Scientist: The target is a putative transcriptional regulator from bacteria, and the sequence may be only one domain of it. The binder is a nanobody of 126 residues, numbered sequentially along the chain, as the target is.
Target: MIRYHLKHLIADLELKLGQRVSLKEISEKTGIHLSTLSRIANQKAANTTIGNLEKICLFFDCSIGDLVEILPDQEGISQKQAK
Starting nanobody: QVQLQESGGGLVQAGGSLRLSCAASGGDVVIRTMAWFRQAPGKAREFAAGISKSGRVTDYEDSVKGRFTISRDNAKNTMYLQMNSLKPEDTAVYYCAAADFSIVFLFREEDLYKYWGKGTQVTVSS

The two are predicted to dock like this:
């Protein structure tokens, strides 16, 4: 299971910057569609591109490992999520 | 406490080159964003160039694009500004600035830089 740390990265930036950083602003600065960012933030991005991940990492000046994490399979849920 | 020390300033003839260095020391804080600002006599301090921690994202004021190159060596905690094709209007005190968080799309926002050097004088003669 892939987990995206986009909300965590936003929260950390907001704390240091002292102001809100909206998904709309990130969308405008990165060129990534707002709906795509929303799906990534809410762990609903089944098929996001490596290009979108690169743009997000450049915006936050972070590594891919700061943005994505591979987690063990979820216990108690026997669903096929990879497709 | 992070301390920034500029070096490499001096007097140079128009068309010449200088390389400025800014060494960061004195803290456990990871310096993320670094920039050069400059202040000409009688003018407000202005952004010259900025660089991300990774070095992959840079920004330049229009008047220096193509002539100045910003770079950094994170192993030495040092930022550089290679200044080529220098003009008399490049005469200024050059300040190193740093932030302990990423401000990649806000390089030019002077108020976001927490750490500042004392500046190094660059004088370009005709």
């Amino acid at each position: 299971m892939i987990r995206y740390h986009l909300k965590h990265l936003i929260a950390d930036l907001e704390l240091k910057l002292g102001q809100r950083v909206s998904l709309k602003e990130i969308s405008e600065k990165t060129g990534i569609h707002l709906s795509t960012l929303s799906r990534i933030a809410n762990q609903k991005a089944a098929n996001t591109t490596i290009g979108n991940l690169e743009k997000i990492c450049l915006f936050f000046d972070c590594s891919i490992g700061d943005l994505v994490e591979i987690l063990p399979d979820q216990e108690g849920i026997s669903q096929k999520q990879a497709k | 406490q992070v301390q920034l020390q500029e070096s490499g300033g001096g007097l140079v003839q128009a068309g010449g080159s200088l390389r400025l260095s800014c060494a960061a020391s004195g803290g456990d804080v990871v310096i993320r964003t670094m920039a050069w600002f400059r202040q000409a006599p009688g003018k407000a301090r202005e952004f010259a160039a900025g660089i991300s921690k990774s070095g992959r994202v840079t920004d330049y004021e229009d008047s220096v694009k193509g002539r100045f190159t910003i770079s950094r060596d994170n192993a030495k905690n040092t930022m550089y500004l290679q200044m080529n094709s220098l003009k008399p209007e490049d005469t200024a005190v050059y300040y190193c600035a740093a932030a302990d968080f990423s401000i990649v799309f806000l390089f030019r926002e002077e108020d976001l830089y927490k750490y500042w050097g004392k500046g190094t004088q660059v004088t370009v003669s005709s």
Where on the target is the site?

Colleague: It combines helix and loop. The helices supply L13, K16, L17, E25, K29, C57, L58, F59 and F60; the loops supply Q19, R20, D61 and C62. So there are greasy patches beside charges of both signs. Every structure and outcome we discuss is computed, and none is an experimental finding. The starting design has no dependable modelled placement, so its contacts can't be described.

Scientist: Trial 1 starts from there, with T33→S in CDR1 and L106→R in CDR3. What's the binding outcome of the pair?

Colleague: An improvement, by prediction, and the pair is carried forward. The binder's R106 now hydrogen-bonds to the target's Q19 and forms a salt bridge with E25, while S33 has no steady contact. A positive side chain plausibly suits acidic E25, though the trial doesn't separate the two replacements.

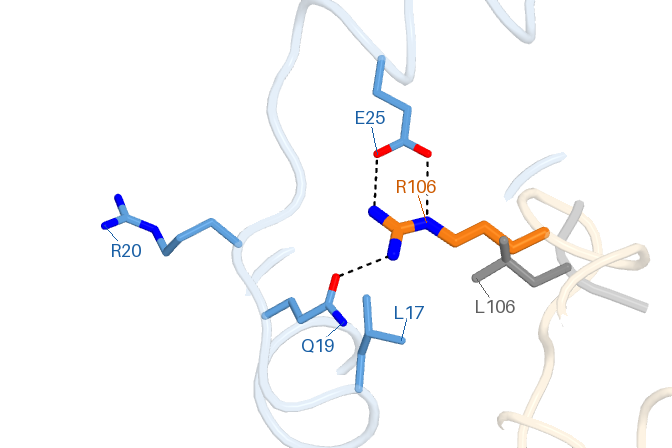
Close-up of L106→R near the target's L17, Q19, R20 and E25, with the old side chain gray, the new one orange and the target blue. In every panel, a dashed line is a polar contact in that particular model; some don't hold up in repeat predictions, and the text doesn't count them.

Scientist: Trial 2 is V104→W in CDR3. V104 packs against the target's F59. Which direction does predicted binding take?

Colleague: Downward, by a large margin, so V104 stays. The model no longer settles on a placement, leaving no new contacts to read. Tryptophan is much bulkier than valine, and may be too big for this spot.

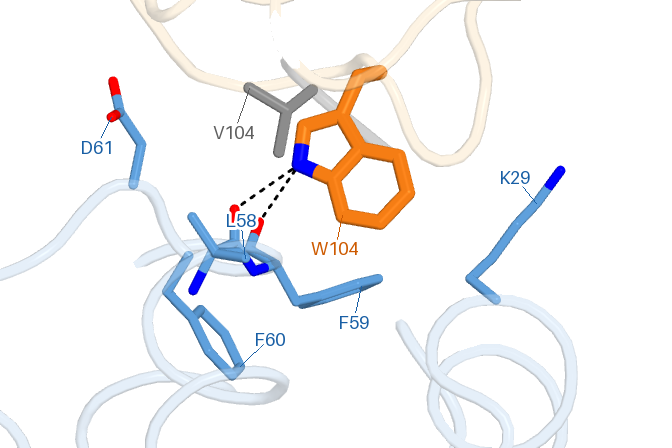
Close-up of V104→W with the target's K29, L58, F59, F60 and D61.

Scientist: Trial 3 joins S52→Y in CDR2 with L112→I in CDR3. S52 only grazes D61, and L112 packs against L17. Does the pair push predicted affinity up or down?

Colleague: Down, and far down; the running best is unchanged. The placement becomes unreliable. Tyrosine is far larger than serine, which may matter, but the pair doesn't show which replacement does the harm.

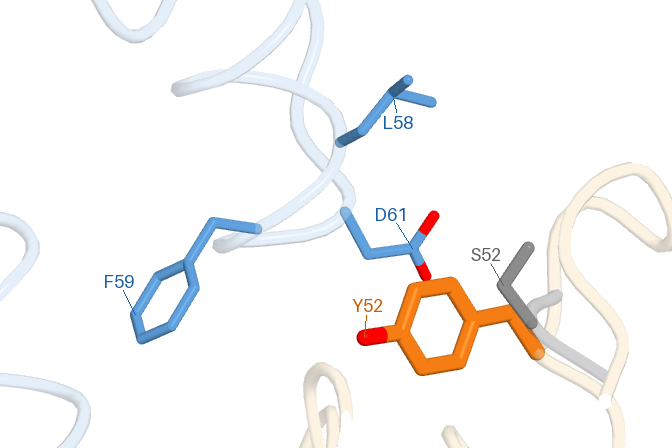
Close-up of S52→Y with the target's L58, F59 and D61.

Scientist: Trial 4 is S102→R in CDR3. S102 makes slight contact with L13, F59, F60 and D61. What's the binding outcome?

Colleague: A large predicted reduction, so S102 is kept. No trustworthy contacts remain for R102. My inference is that a long, charged side chain fits poorly beside so many greasy residues, even with D61 nearby.

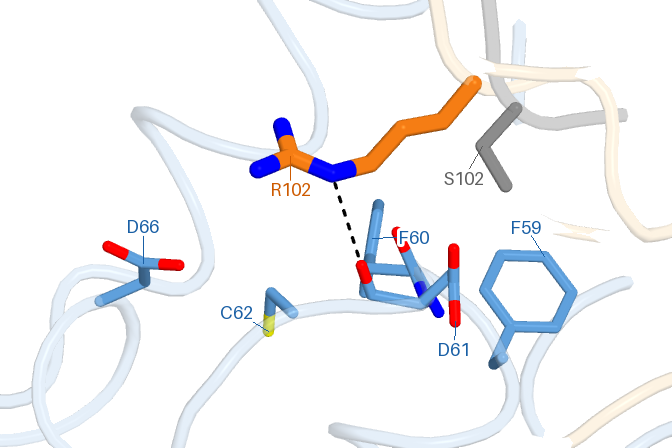
Close-up of S102→R with the target's F59, F60, D61, C62 and D66.

Scientist: Trial 5 tries S102→D together with R106→I. S102 has those same light contacts, and R106 holds Q19 and E25. Which direction?

Colleague: Downward: predicted binding deteriorates badly, and neither replacement is kept. The modelled placement is lost. Isoleucine can't form a salt bridge with E25, a likely part of the cost, but the share due to D102 is unknown.

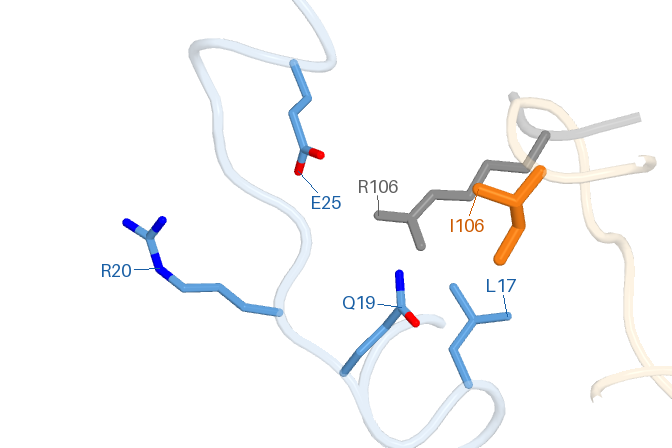
Close-up of R106→I with the target's L17, Q19, R20 and E25.

Scientist: Trial 6 is V57→L in CDR2, where V57 packs against the target's L58. Up or down?

Colleague: Down in the predictions, plainly though not drastically, so V57 stays. L57 still packs against L58. Elsewhere, S52 packs on D61, S102 hydrogen-bonds to D61 and V104 packs on L13, all new, while F105 loses its backbone hydrogen bond to K29. That loss may contribute, but the contacts don't clearly explain the result.

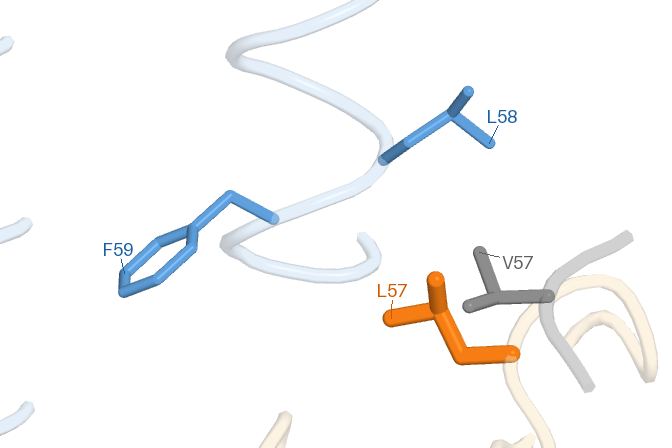
Close-up of V57→L with the target's L58 and F59.

Scientist: Trial 7 is F105→R in CDR3. F105 packs among L13, L17 and F59, and its backbone hydrogen-bonds to K29. What's the binding outcome?

Colleague: A reduction, and a large one by prediction; F105 is retained. The model finds no reliable placement with R105. Swapping a greasy aromatic for a positive charge probably sacrifices the fit to those greasy neighbors.

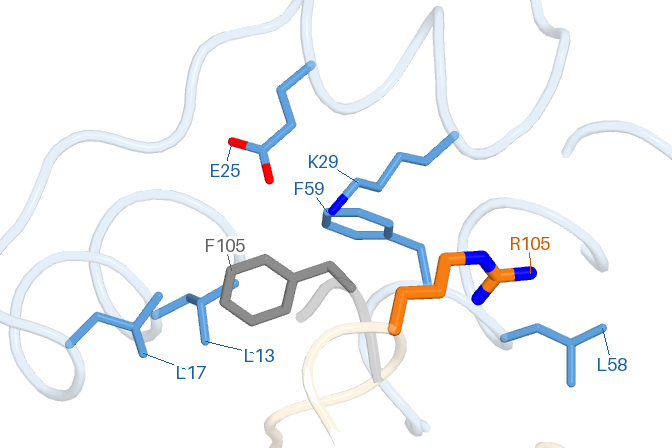
Close-up of F105→R with the target's L13, L17, E25, K29, L58 and F59.

Scientist: Trial 8 is R106→S, on its own. R106 has its hydrogen bond to Q19 and salt bridge with E25. Which direction?

Colleague: Downward, with predicted binding much weaker, so R106 stays. The placement is no longer dependable. Serine is short and uncharged, so it can't replace the salt bridge. Here the effect belongs to position 106 alone.

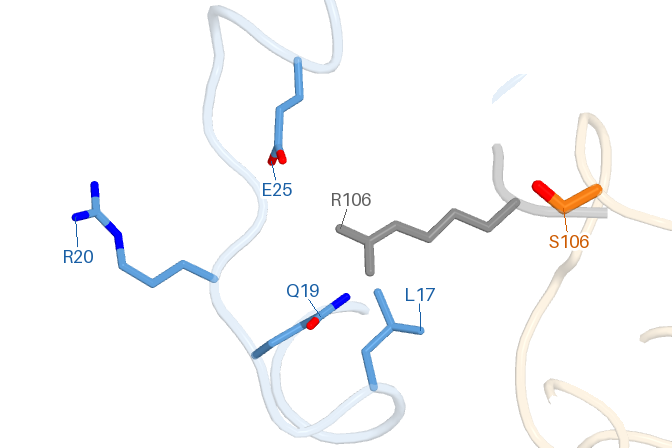
Close-up of R106→S with the target's L17, Q19, R20 and E25.

Scientist: Trial 9 makes three replacements: S52→K and S54→R in CDR2, and L112→H in CDR3. S52 grazes D61, S54 hydrogen-bonds to D61, and L112 packs against L17. Up or down?

Colleague: Down, far down in the predictions, and all three are dropped. Two positive side chains near acidic D61 might look attractive, yet no confident placement results. Histidine is also more polar than leucine, perhaps a poorer partner for L17, but the blame can't be divided.

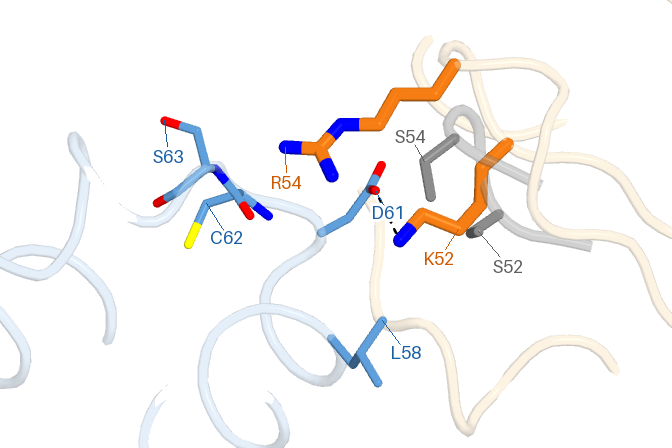
Close-up of S54→R and S52→K with the target's L58, D61, C62 and S63.

Scientist: Trial 10 combines D28→T in CDR1 with V104→T and F107→L in CDR3. V104 packs on F59; D28 and F107 have no steady contact. What's the binding outcome?

Colleague: An improvement, by prediction, and all three become part of the running best. T104 hydrogen-bonds to the backbone of F59 and packs on D61. T28 and L107 still lack steady contacts. Threonine is close to valine in size but adds polarity, which may help here, though the three replacements aren't separated.

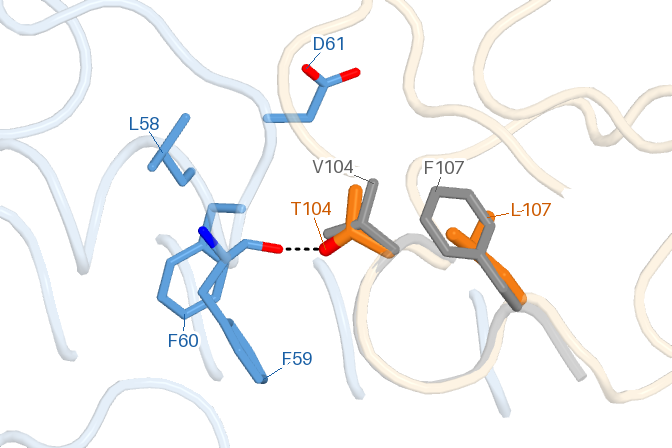
Close-up of V104→T and F107→L with the target's L58, F59, F60 and D61.

Scientist: Trial 11 is R32→H in CDR1. R32 forms a salt bridge with D61 and hydrogen-bonds to its backbone. Which direction?

Colleague: Upward: predicted binding improves, and H32 is carried forward. Yet H32 has no steady contact, and T104 loses its hydrogen bond to F59. S52 now packs on D61, but that hardly accounts for a gain that comes despite a lost salt bridge. The contacts leave it unexplained.

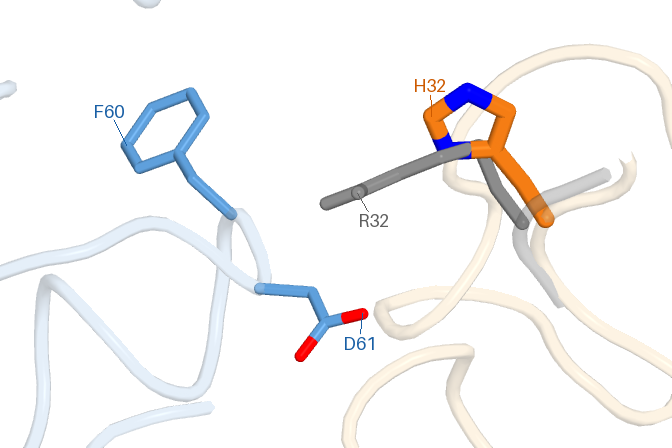
Close-up of R32→H with the target's F60 and D61.

Scientist: Trial 12 stays at that position with H32→N. H32 has no steady target contact. Up or down?

Colleague: Up, by prediction, and N32 joins the running best. It makes only a light contact with D61. A small polar side chain is compatible with that spot, but so slight a touch doesn't explain the improvement.

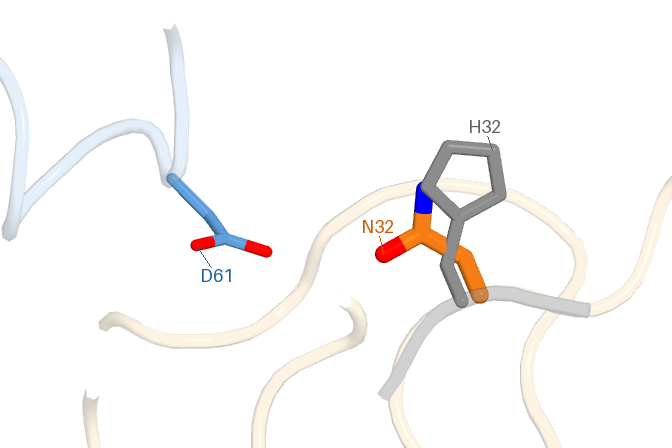
Close-up of H32→N with the target's D61.

Scientist: Trial 13 pairs F101→W with R106→I, both in CDR3. F101 packs on L13, K16 and L17. R106 holds Q19 and E25, though it sits near the like-charged K29. What's the binding outcome?

Colleague: A large predicted reduction, so F101 and R106 both stay. No reliable placement survives. Losing the charge that pairs with E25 is a likely contributor; whether W101 would be tolerated alone remains open.

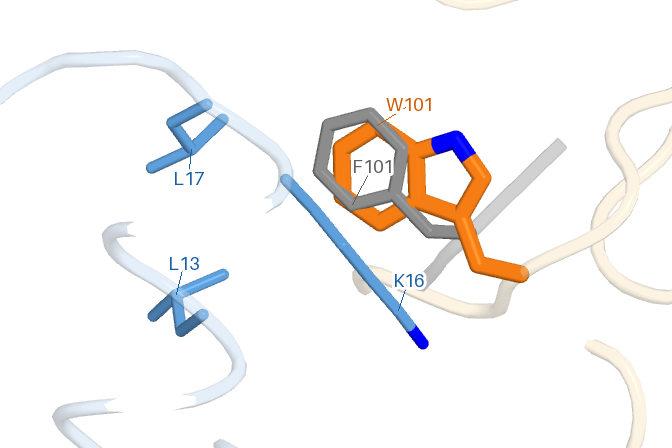
Close-up of F101→W with the target's L13, K16 and L17.

Scientist: Trial 14 is T104→I. T104 lightly touches L58, F59 and D61. Which direction?

Colleague: Downward, and steeply, in the predictions; T104 is kept. This time there is a pose to read. I104 packs on D61, but S54 loses its backbone hydrogen bond to D61, and R56 loses both its salt bridge with D61 and its hydrogen bond to the backbone of C62. R56 pairs with the target's E54 instead. Isoleucine is bulkier and greasier than threonine, which may disturb this polar corner.

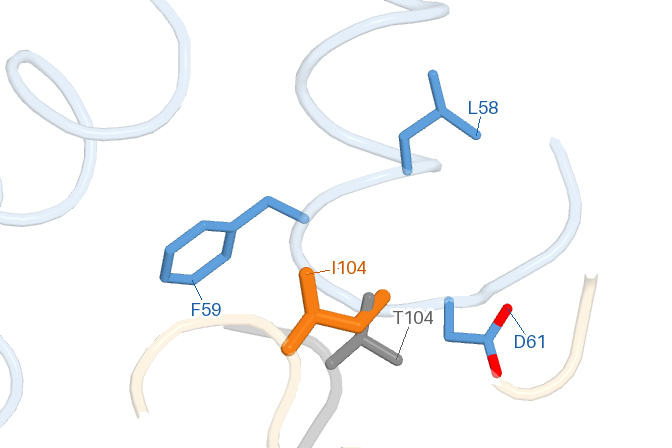
Close-up of T104→I with the target's L58, F59 and D61.

Scientist: Trial 15 joins S52→K with F101→D. S52 packs on D61, and F101 on L13, K16 and L17. Up or down?

Colleague: Down, by a wide predicted margin, and neither is adopted. The placement is lost. Aspartate puts a charge where a greasy ring met two leucines, a probable cost, though K52 may share the blame.

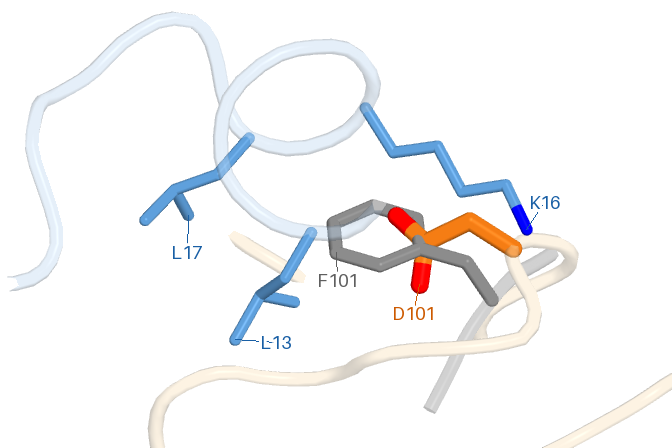
F101→D laid onto the earlier design's pose, with the target's L13, K16 and L17.

Scientist: Trial 16 changes S54→V and R56→H in CDR2, plus L112→G in CDR3. S54 hydrogen-bonds to D61 through both side chain and backbone. R56 packs on L58, forms a salt bridge with D61 and hydrogen-bonds to the backbone of C62. L112 packs on L17. What's the binding outcome?

Colleague: A reduction, again large by prediction, so all three original residues stay. No confident placement remains. Valine can't offer serine's side-chain hydrogen bond, and glycine has no side chain to pack on L17, but the trial can't rank the losses.

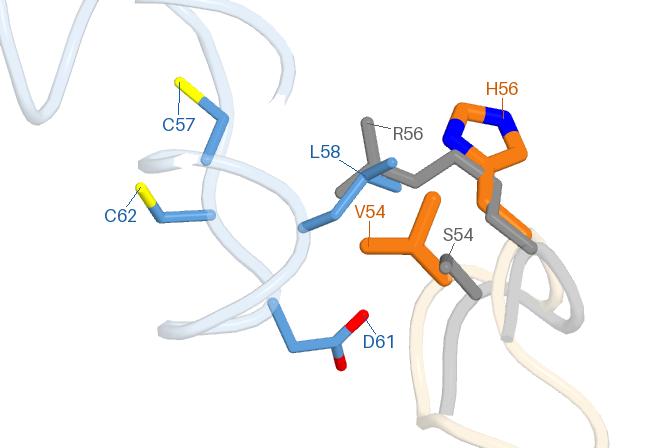
Close-up of R56→H and S54→V with the target's C57, L58, D61 and C62.

Scientist: That was the last trial. Which design is best overall?

Colleague: The one from trial 12, with T28, N32, S33, T104, R106 and L107. It is predicted to bind far better than the start, with a confident modelled interface.
Final nanobody: QVQLQESGGGLVQAGGSLRLSCAASGGTVVINSMAWFRQAPGKAREFAAGISKSGRVTDYEDSVKGRFTISRDNAKNTMYLQMNSLKPEDTAVYYCAAADFSITFRLREEDLYKYWGKGTQVTVSS

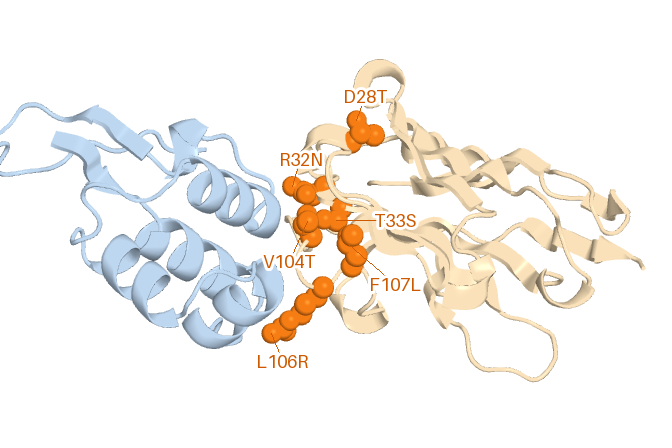
The whole final complex, with the target pale blue, the binder pale orange and the side chains that differ from the start as orange spheres.

Scientist: So what does this target want from a binder?

Colleague: The predictions favor a greasy CDR3 surface against L13, L17 and F59. F105 is the clearest case, since arginine alone fails there. F101 and L112 appear to do similar work, but were only changed in company. Beside them, position 106 wants a positive side chain for E25 and Q19; serine alone fails.

Position 104 favors something small: threonine is in the best design, while tryptophan and isoleucine each fail alone. At 102, keep serine, which hydrogen-bonds to the backbone of F60 in the final model; arginine alone fails.

In CDR2, S52, K53, S54 and R56 gather around D61, and V57 packs on L58. Keep V57, since even leucine is predicted to be worse. Keeping S52, S54 and R56 is sensible but less certain, as they were only changed in groups. At position 32, asparagine is favored over histidine, and histidine over arginine, for reasons the contacts don't show. Above all, avoid bulk at 104, and don't assume that more positive charge near D61 helps.